Reading a minibinder interface against MauL

How can a small helical protein grip a patch where greasy side chains lie among polar and charged ones? On the methylamine utilization protein MauL, the site in question spreads over loops and strands, and a binder has to cover nonpolar surface while replacing the hydrogen bonds that polar groups would otherwise make with water. All structures and outcomes here are computed, and none comes from an assay.

The target sequence is: MVMQTMLRVLTVSLAFALTSYALPAAADEFEVTIHHVELQDPGLKAKVGDAISFVNHADISHNLYLTYEDGQVETLDTQPPRTTKRTVLKRAGHVVVRCWIHPIIRMEFDVAAK

The starting binder, 74 residues long, is: DYRRKYREFLEQVRRRGGDVFSPEQLRILEEFAEDEEIPENFREFVRFLLQQGGGSPSLKQQAIDIMRYFIEHQ

The two are predicted to dock like this:
């Protein structure tokens, strides 16, 4: 009885420790840099819950927006030189990034479901 | 020149103040959205703003920032 109880307690503790140690992967963070009027695509392998930081290395302002596959638009507000705008991806599907100021700016990527 | 239209509009916006565009200002923006002298991507932004019911304080400020950019940079 005592030996069997001690073995079960040990087993539960080990399983708890392994479960705690093997947490699901955290949300990924991606950085996309802007040089003049070009977005530097790092090869985004993004999923819902991941974040993108758009870092403006240009000397000019931008105003990026994301158009999701369902037609929803997320605008990131005015982005002065040497500032960062961060967004968390809330929708799966194809995404297009453009700029309200510079029409040549375009980057596309897919967002996987969680 | 569309920049003159921006300067005149922004002066009205400055004089009136407020967190959001007034109904009169939204009518002027509606005219901008259909004016081929206005750059296409700003016309697209204005259409988005109007779809949002005239916008938030953030959308108002973004519109102002875009128009000021074009006044200051060719």
């Amino acid at each position: 009885m005592v030996m069997q109880t001690m073995l079960r307690v040990l087993t539960v503790s080990l399983a708890f420790a392994l479960t705690s140690y093997a947490l699901p992967a955290a949300a990924d963070e991606f950085e996309v840099t802007i040089h003049h009027v070009e977005l530097q695509d790092p090869g985004l392998k993004a999923k819902v819950g991941d974040a993108i930081s758009f870092v403006n290395h240009a000397d000019i302002s931008h105003n990026l927006y994301l158009t999701y596959e369902d037609g929803q638009v997320e605008t990131l507000d005015t982005q002065p030189p040497r500032t960062t705008k961060r967004t968390v991806l809330k929708r799966a599907g194809h995404v297009v990034v453009r700029c309200w100021i510079h029409p040549i700016i375009r980057m596309e990527f897919d967002v996987a479901a969680k | 020149d569309y920049r003159r239209k921006y300067r005149e509009f922004l002066e009205q916006v400055r004089r009136r103040g407020g967190d959001v565009f007034s109904p009169e200002q939204l009518r002027i923006l509606e005219e901008f959205a259909e004016d081929e002298e206005i750059p296409e991507n700003f016309r697209e932004f204005v259409r988005f703003l109007l779809q949002q019911g005239g916008g938030s304080p953030s959308l108002k400020q973004q519109a102002i920032d875009i128009m000021r950019y074009f006044i200051e940079h060719q």

The binder meets MauL with helices 3 and 4. Each candidate makes one or two swaps in the best binder so far, the incumbent, and is compared with it.

Gln51, on binder helix 3, has no lasting contact with the target. Is Gln51→Arg a gain-of-affinity swap?

Result: Yes, predicted affinity improves, and Arg51 is carried forward. The arginine finds no stable partner either, so contacts do not explain the gain.

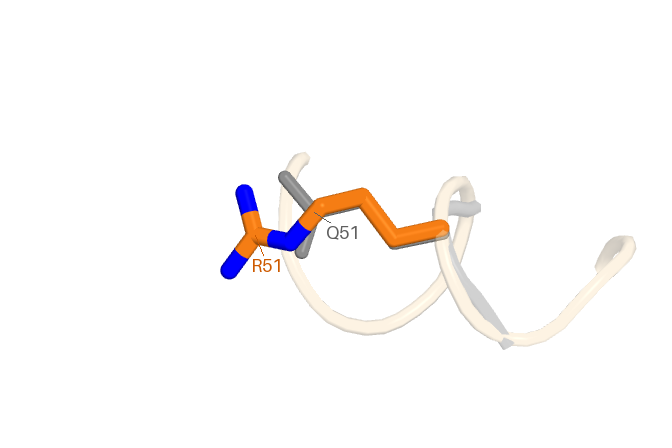
Gln51→Arg is shown with the old side chain in gray and the new in orange; target residues, blue in these close-ups, are too distant to appear here. The close-ups each come from a single predicted structure, whose polar contacts are dashed; some don't hold up in repeat predictions, and the text doesn't count them.

The binder's Arg16, on helix 1, and Glu30, on helix 2, lie outside the interface. If we make Arg16→Glu and Glu30→Ala, do we lose affinity?

Result: No, we are predicted to gain it, and both swaps join the incumbent. Neither new residue engages MauL, leaving the cause and each swap's share unknown.

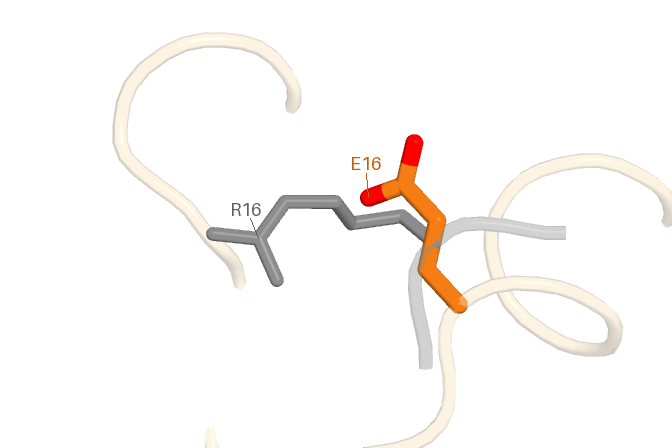
Arg16→Glu is shown with no target residue near enough to draw.

Binder Asn41, on helix 3, hydrogen-bonds to the backbone of MauL's Cys99 and rests against its Trp100 and Pro103. Binder Gln62, on helix 4, hydrogen-bonds to the target's Asn63 and Thr75 and lies against its Asp77. Does binding rise after Asn41→Phe and Gln62→Tyr?

Result: No, predicted binding falls sharply, and no reliable bound arrangement emerges. Bulky rings may fit poorly where amides made hydrogen bonds, though either swap could be responsible.

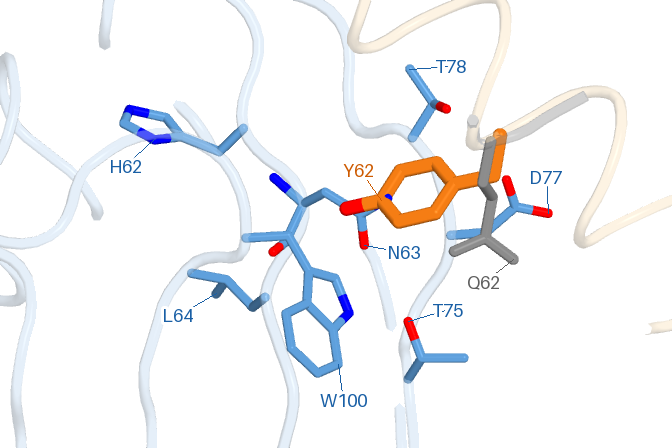
Gln62→Tyr is overlaid on the incumbent's pose near target Asn63, Thr75, Asp77 and Trp100.

On helix 4, binder Asp65 touches and hydrogen-bonds to target Thr78, close to the like charge of target Asp77. Binder Tyr69 covers MauL's Ile60, Ile101 and His102 and hydrogen-bonds to that histidine. How would Asp65→Thr with Tyr69→Asn change the interaction?

Result: It would be expected to weaken it greatly. Thr65 only grazes target Thr78, and Asn69 keeps just target Ile101. Elsewhere, binder Phe48 gains contact with target Thr75, but binder Gln62 loses its bond to that threonine and binder Ile66 leaves target Ile101. These losses probably outweigh any relief of charge repulsion.

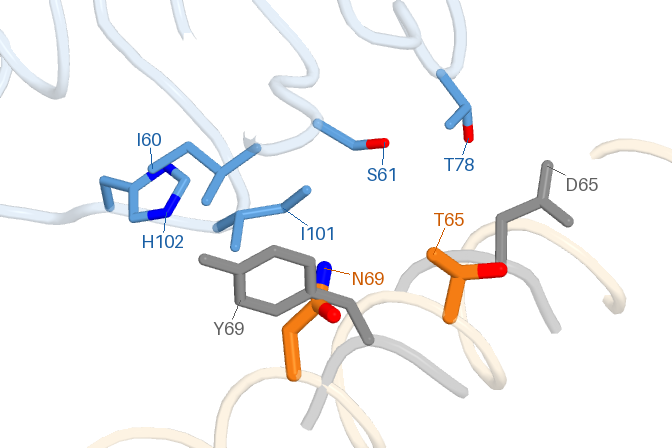
Tyr69→Asn and Asp65→Thr appear with target Ile60, Thr78, Ile101 and His102.

Now take the binder's Tyr69 alone, with its ring across target Ile60, Ile101 and His102. Does Tyr69→Val improve recognition of MauL?

Result: No, computed recognition becomes far worse. Valine reaches only the target's Ile101, suggesting that a nonpolar side chain is not enough without tyrosine's reach or hydrogen bond.

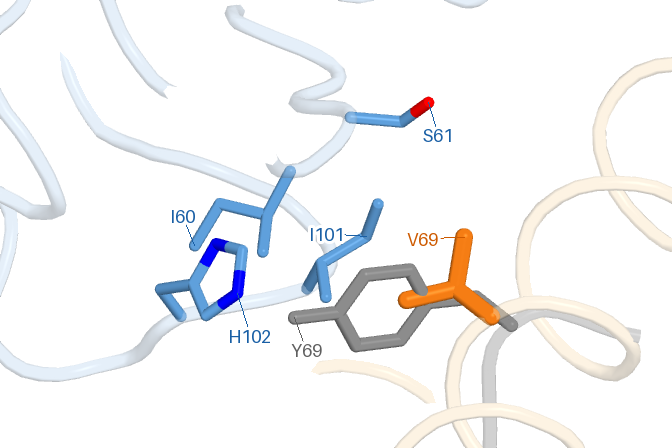
Tyr69→Val appears beside target Ile60, Ser61, Ile101 and His102.

Binder Phe45, on helix 3, leans on target Trp100, while Tyr69 covers the adjoining loop residues. What is the call on Phe45→Ile with Tyr69→Thr: keep, cut or indifferent?

Result: Cut; modelled binding is much worse, and the candidate cannot be placed with confidence. Losing two rings probably removes too much contact surface, but their effects cannot be separated here.

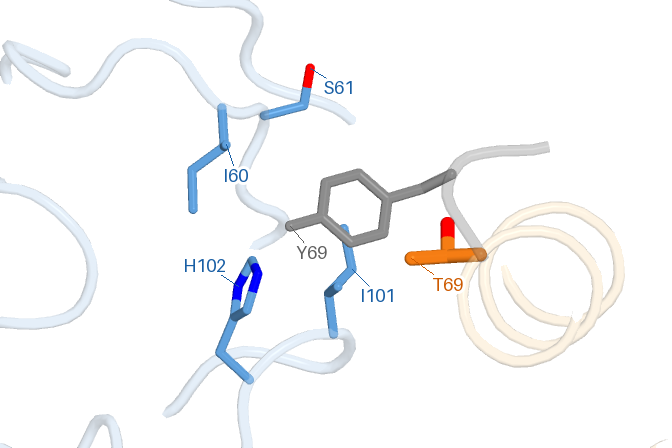
Tyr69→Thr appears with target Ile60, Ser61, Ile101 and His102.

The binder's Phe45 and Phe48, a turn apart on helix 3, both touch target Trp100, and Phe48 also meets target Val73. Do Phe45→Lys and Phe48→Arg bring a gain in affinity?

Result: No, they greatly reduce predicted affinity and leave no dependable model of the complex. A likely reason is the cost of stripping water from charges set against nonpolar surface.

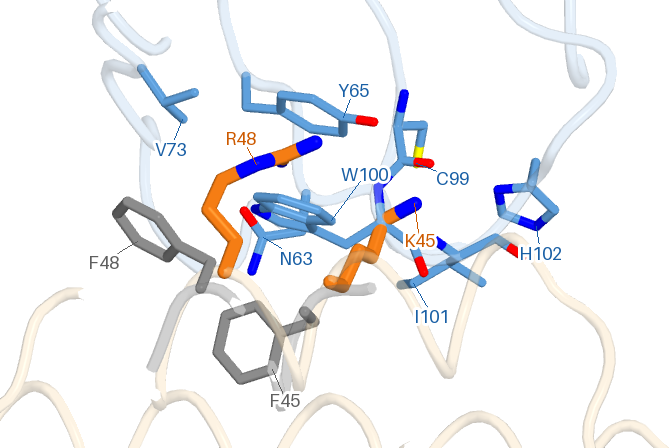
Phe48→Arg and Phe45→Lys are overlaid on the incumbent's pose near target Tyr65, Val73, Trp100 and Ile101.

Binder Glu31, on helix 2, has no regular partner on MauL, whereas Phe48 sits against the target's Val73 and Trp100. If we make Glu31→Arg and Phe48→Glu, do we lose affinity?

Result: Yes, computed affinity falls steeply. Glu48 still touches both target residues, while binder Tyr69 loses its packing against target His102. A carboxylate probably suits this greasy spot poorly, although Arg31 may contribute to the drop.

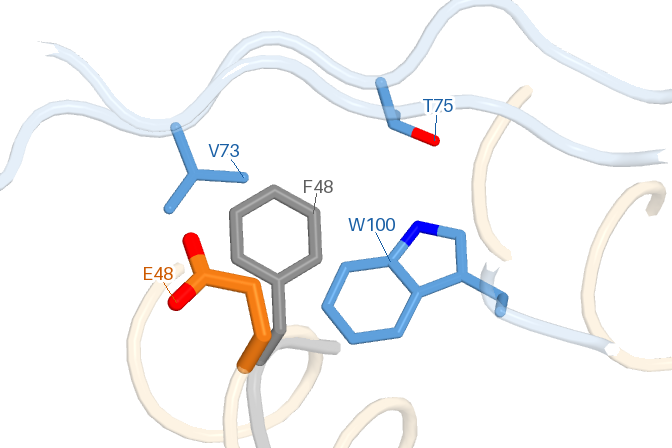
Phe48→Glu appears with target Val73, Thr75 and Trp100.

Valine would keep binder position 45 nonpolar while removing the ring that meets target Trp100. Does binding rise after Phe45→Val?

Result: No, it is predicted to fall a long way, and the binder's placement becomes uncertain. This lone swap suggests that the ring's size or flat face matters.

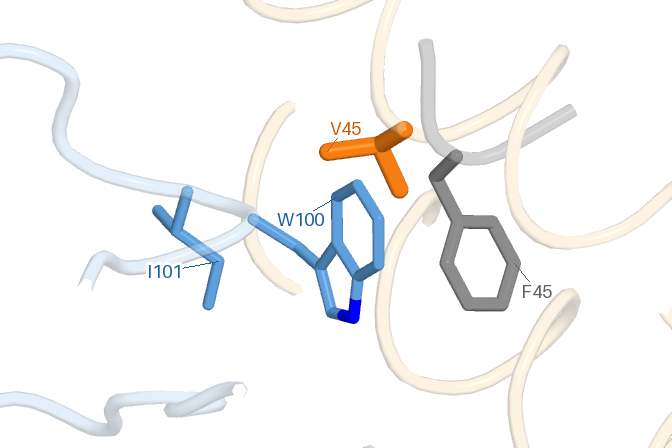
Phe45→Val is overlaid on the incumbent's pose beside target Trp100 and Ile101.

Binder Asn41 bonds to the target's Cys99 backbone and touches its Trp100 and Pro103; Leu50, on the same binder helix, makes no lasting contact. How would Asn41→Ser with Leu50→Gln change the interaction?

Result: It would weaken it, by prediction. Ser41 keeps target Pro103 and bonds to the backbone of target Trp100 instead, but no longer packs against that tryptophan. The smaller footprint may be the cost, though Gln50 could also matter.

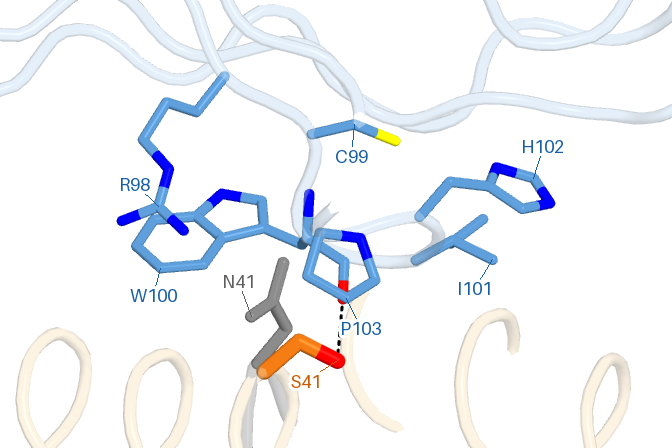
Asn41→Ser appears with target Cys99, Trp100 and Pro103.

Return to the binder's Phe45, resting on target Trp100. Does Phe45→Asp confer improved recognition?

Result: No, predicted recognition worsens severely, with no convincing docked structure. Aspartate is short and charged, and presumably cannot replace a ring against the tryptophan.

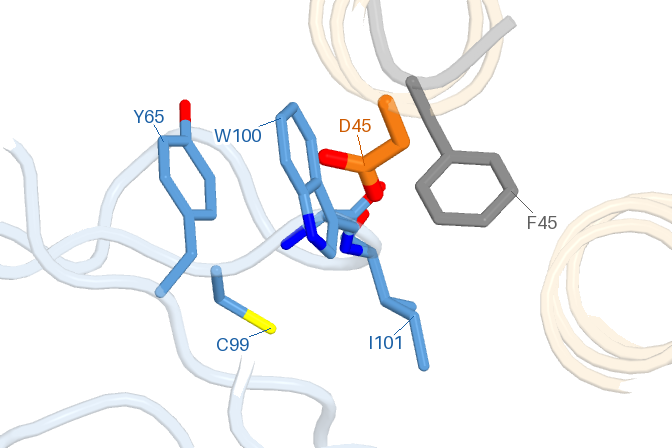
Phe45→Asp is overlaid on the incumbent's pose near target Tyr65, Cys99, Trp100 and Ile101.

Binder Glu24, on helix 2, is outside the interface, while Phe48 bridges target Val73 and Trp100. Is Glu24→Arg with Phe48→His a keep, a cut or a matter of indifference?

Result: Cut; computed binding worsens greatly, and the bound geometry is unresolved. Histidine's smaller, more polar ring may be a poor stand-in, but its effect is not separated from that of Arg24.

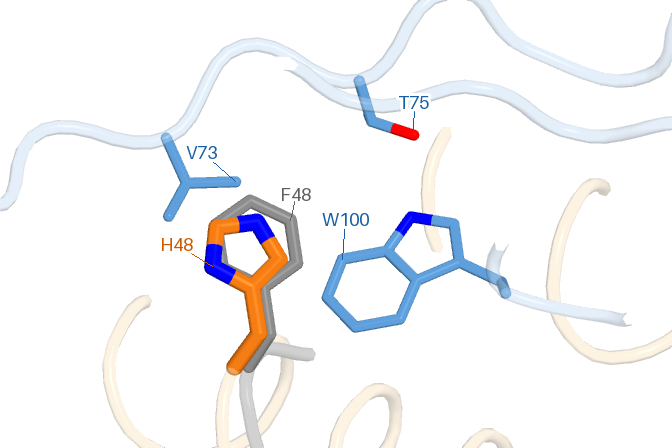
Phe48→His appears with target Val73, Thr75 and Trp100.

The binder's Phe45 touches target Trp100, and its Gln62 bonds to target Asn63 and Thr75. Are Phe45→Ala and Gln62→Ser a gain-of-affinity pair?

Result: No, expected affinity is much lower, and no trustworthy complex emerges. The single swaps at position 45 suggest that losing the ring could suffice, so we learn little about serine.

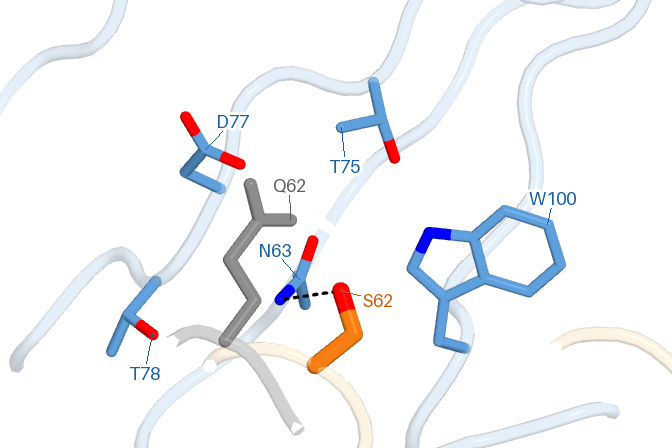
Gln62→Ser appears with target Asn63, Thr75 and Asp77.

In the incumbent, Glu44 on helix 3 only brushes target Trp100, while Asn41 bonds to the target's Cys99 backbone. If we make Asn41→Phe and Glu44→Leu, do we lose affinity?

Result: Yes, predicted affinity drops heavily, and the candidate has no well-defined seat on MauL. Both candidates carrying Phe41 fare this way, which hints at crowding, though neither isolates it.

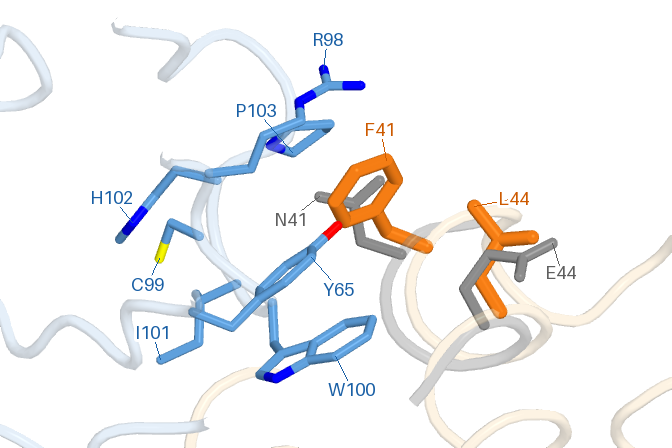
Asn41→Phe and Glu44→Leu appear with target Arg98, Cys99, Trp100 and Pro103.

Binder Asn41 combines its hydrogen bond to target Cys99 with packing against target Trp100 and Pro103. Does binding rise after Asn41→Ile alone?

Result: No, modelled binding falls. Isoleucine keeps the packing, and binder Gln62 gains packing against target Asn63, but the bond to the target backbone is gone. That bond seems to be part of asparagine's value.

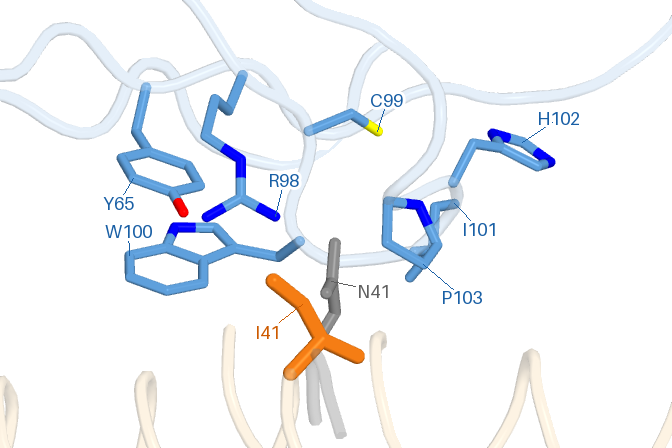
Asn41→Ile appears with target Cys99, Trp100 and Pro103.

Tyr6 and Gln12, on binder helix 1, make no sustained contact with MauL. How would Tyr6→Phe with Gln12→Ile change the interaction?

Result: It is predicted to strengthen it, and this candidate becomes the incumbent. Neither new residue settles against the target, so contacts offer no explanation; an effect on the binder's own fold is only a guess.

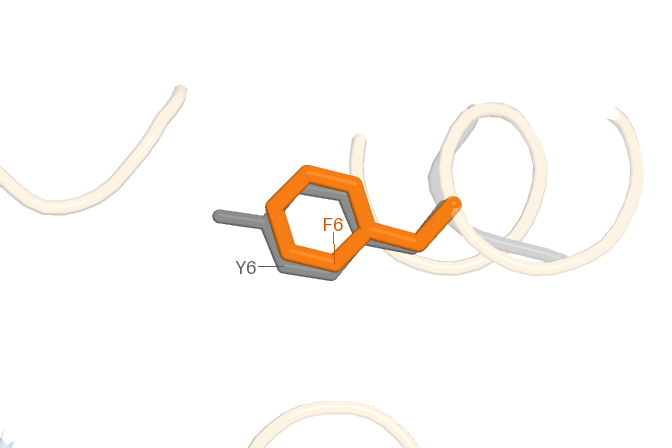
Tyr6→Phe is shown with no target residue within drawing range.

Binder Phe42, on helix 3, makes glancing contact with target Trp100. Does Phe42→Tyr improve recognition?

Result: No, computed recognition worsens, and Phe42 stays. Tyrosine touches the tryptophan just as lightly, and binder Asp65 is no longer close to target Asp77. Neither observation accounts for the loss.

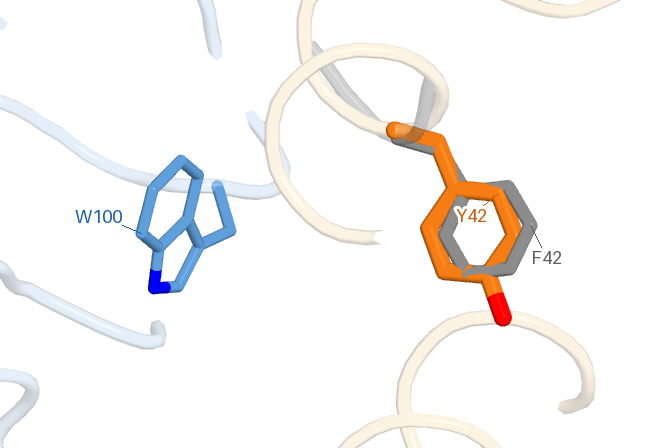
Phe42→Tyr appears beside target Trp100.

The best design overall carries Tyr6→Phe, Gln12→Ile, Arg16→Glu, Glu30→Ala and Gln51→Arg. Its predicted binding is far better than the start's, and its interface is modelled with confidence.

Its sequence is: DYRRKFREFLEIVRREGGDVFSPEQLRILAEFAEDEEIPENFREFVRFLLRQGGGSPSLKQQAIDIMRYFIEHQ

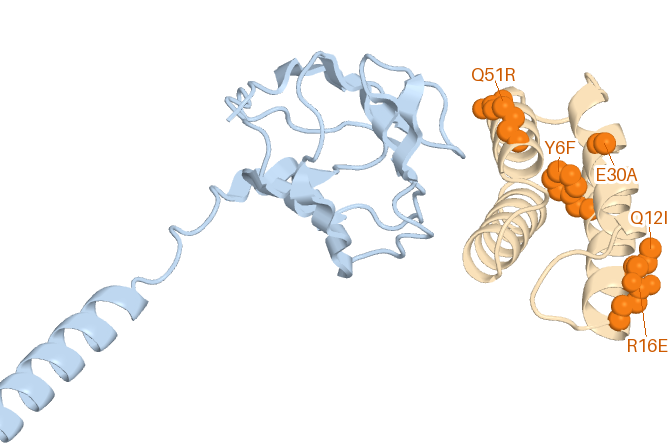
The whole final complex shows MauL in pale blue and the binder in pale orange, with side chains that differ from the start as orange spheres.

What, then, does MauL want? The predictions favor aromatic side chains around its loop from Trp100 to Pro103. Binder Phe45 lies on target Trp100, binder Phe48 on target Val73 and Trp100, and binder Tyr69 across target Ile60, Ile101 and His102. Single swaps support positions 45 and 69, whereas the case for 48 rests on pairs. The binder's Ile66 and Phe70 add nonpolar cover over target Ile101 but are never varied.

Around that core, the predictions favor a compact hydrogen-bonding asparagine at binder position 41. They are also consistent with keeping binder Gln62 for target Asn63 and Thr75, and binder Asp65 for target Thr78, although neither is tested alone. They disfavor small or charged replacements for the three central rings, isoleucine and probably phenylalanine at 41, and tyrosine at 42. Every predicted gain comes from positions without lasting target contact, with the side chains that carry the interface left in place.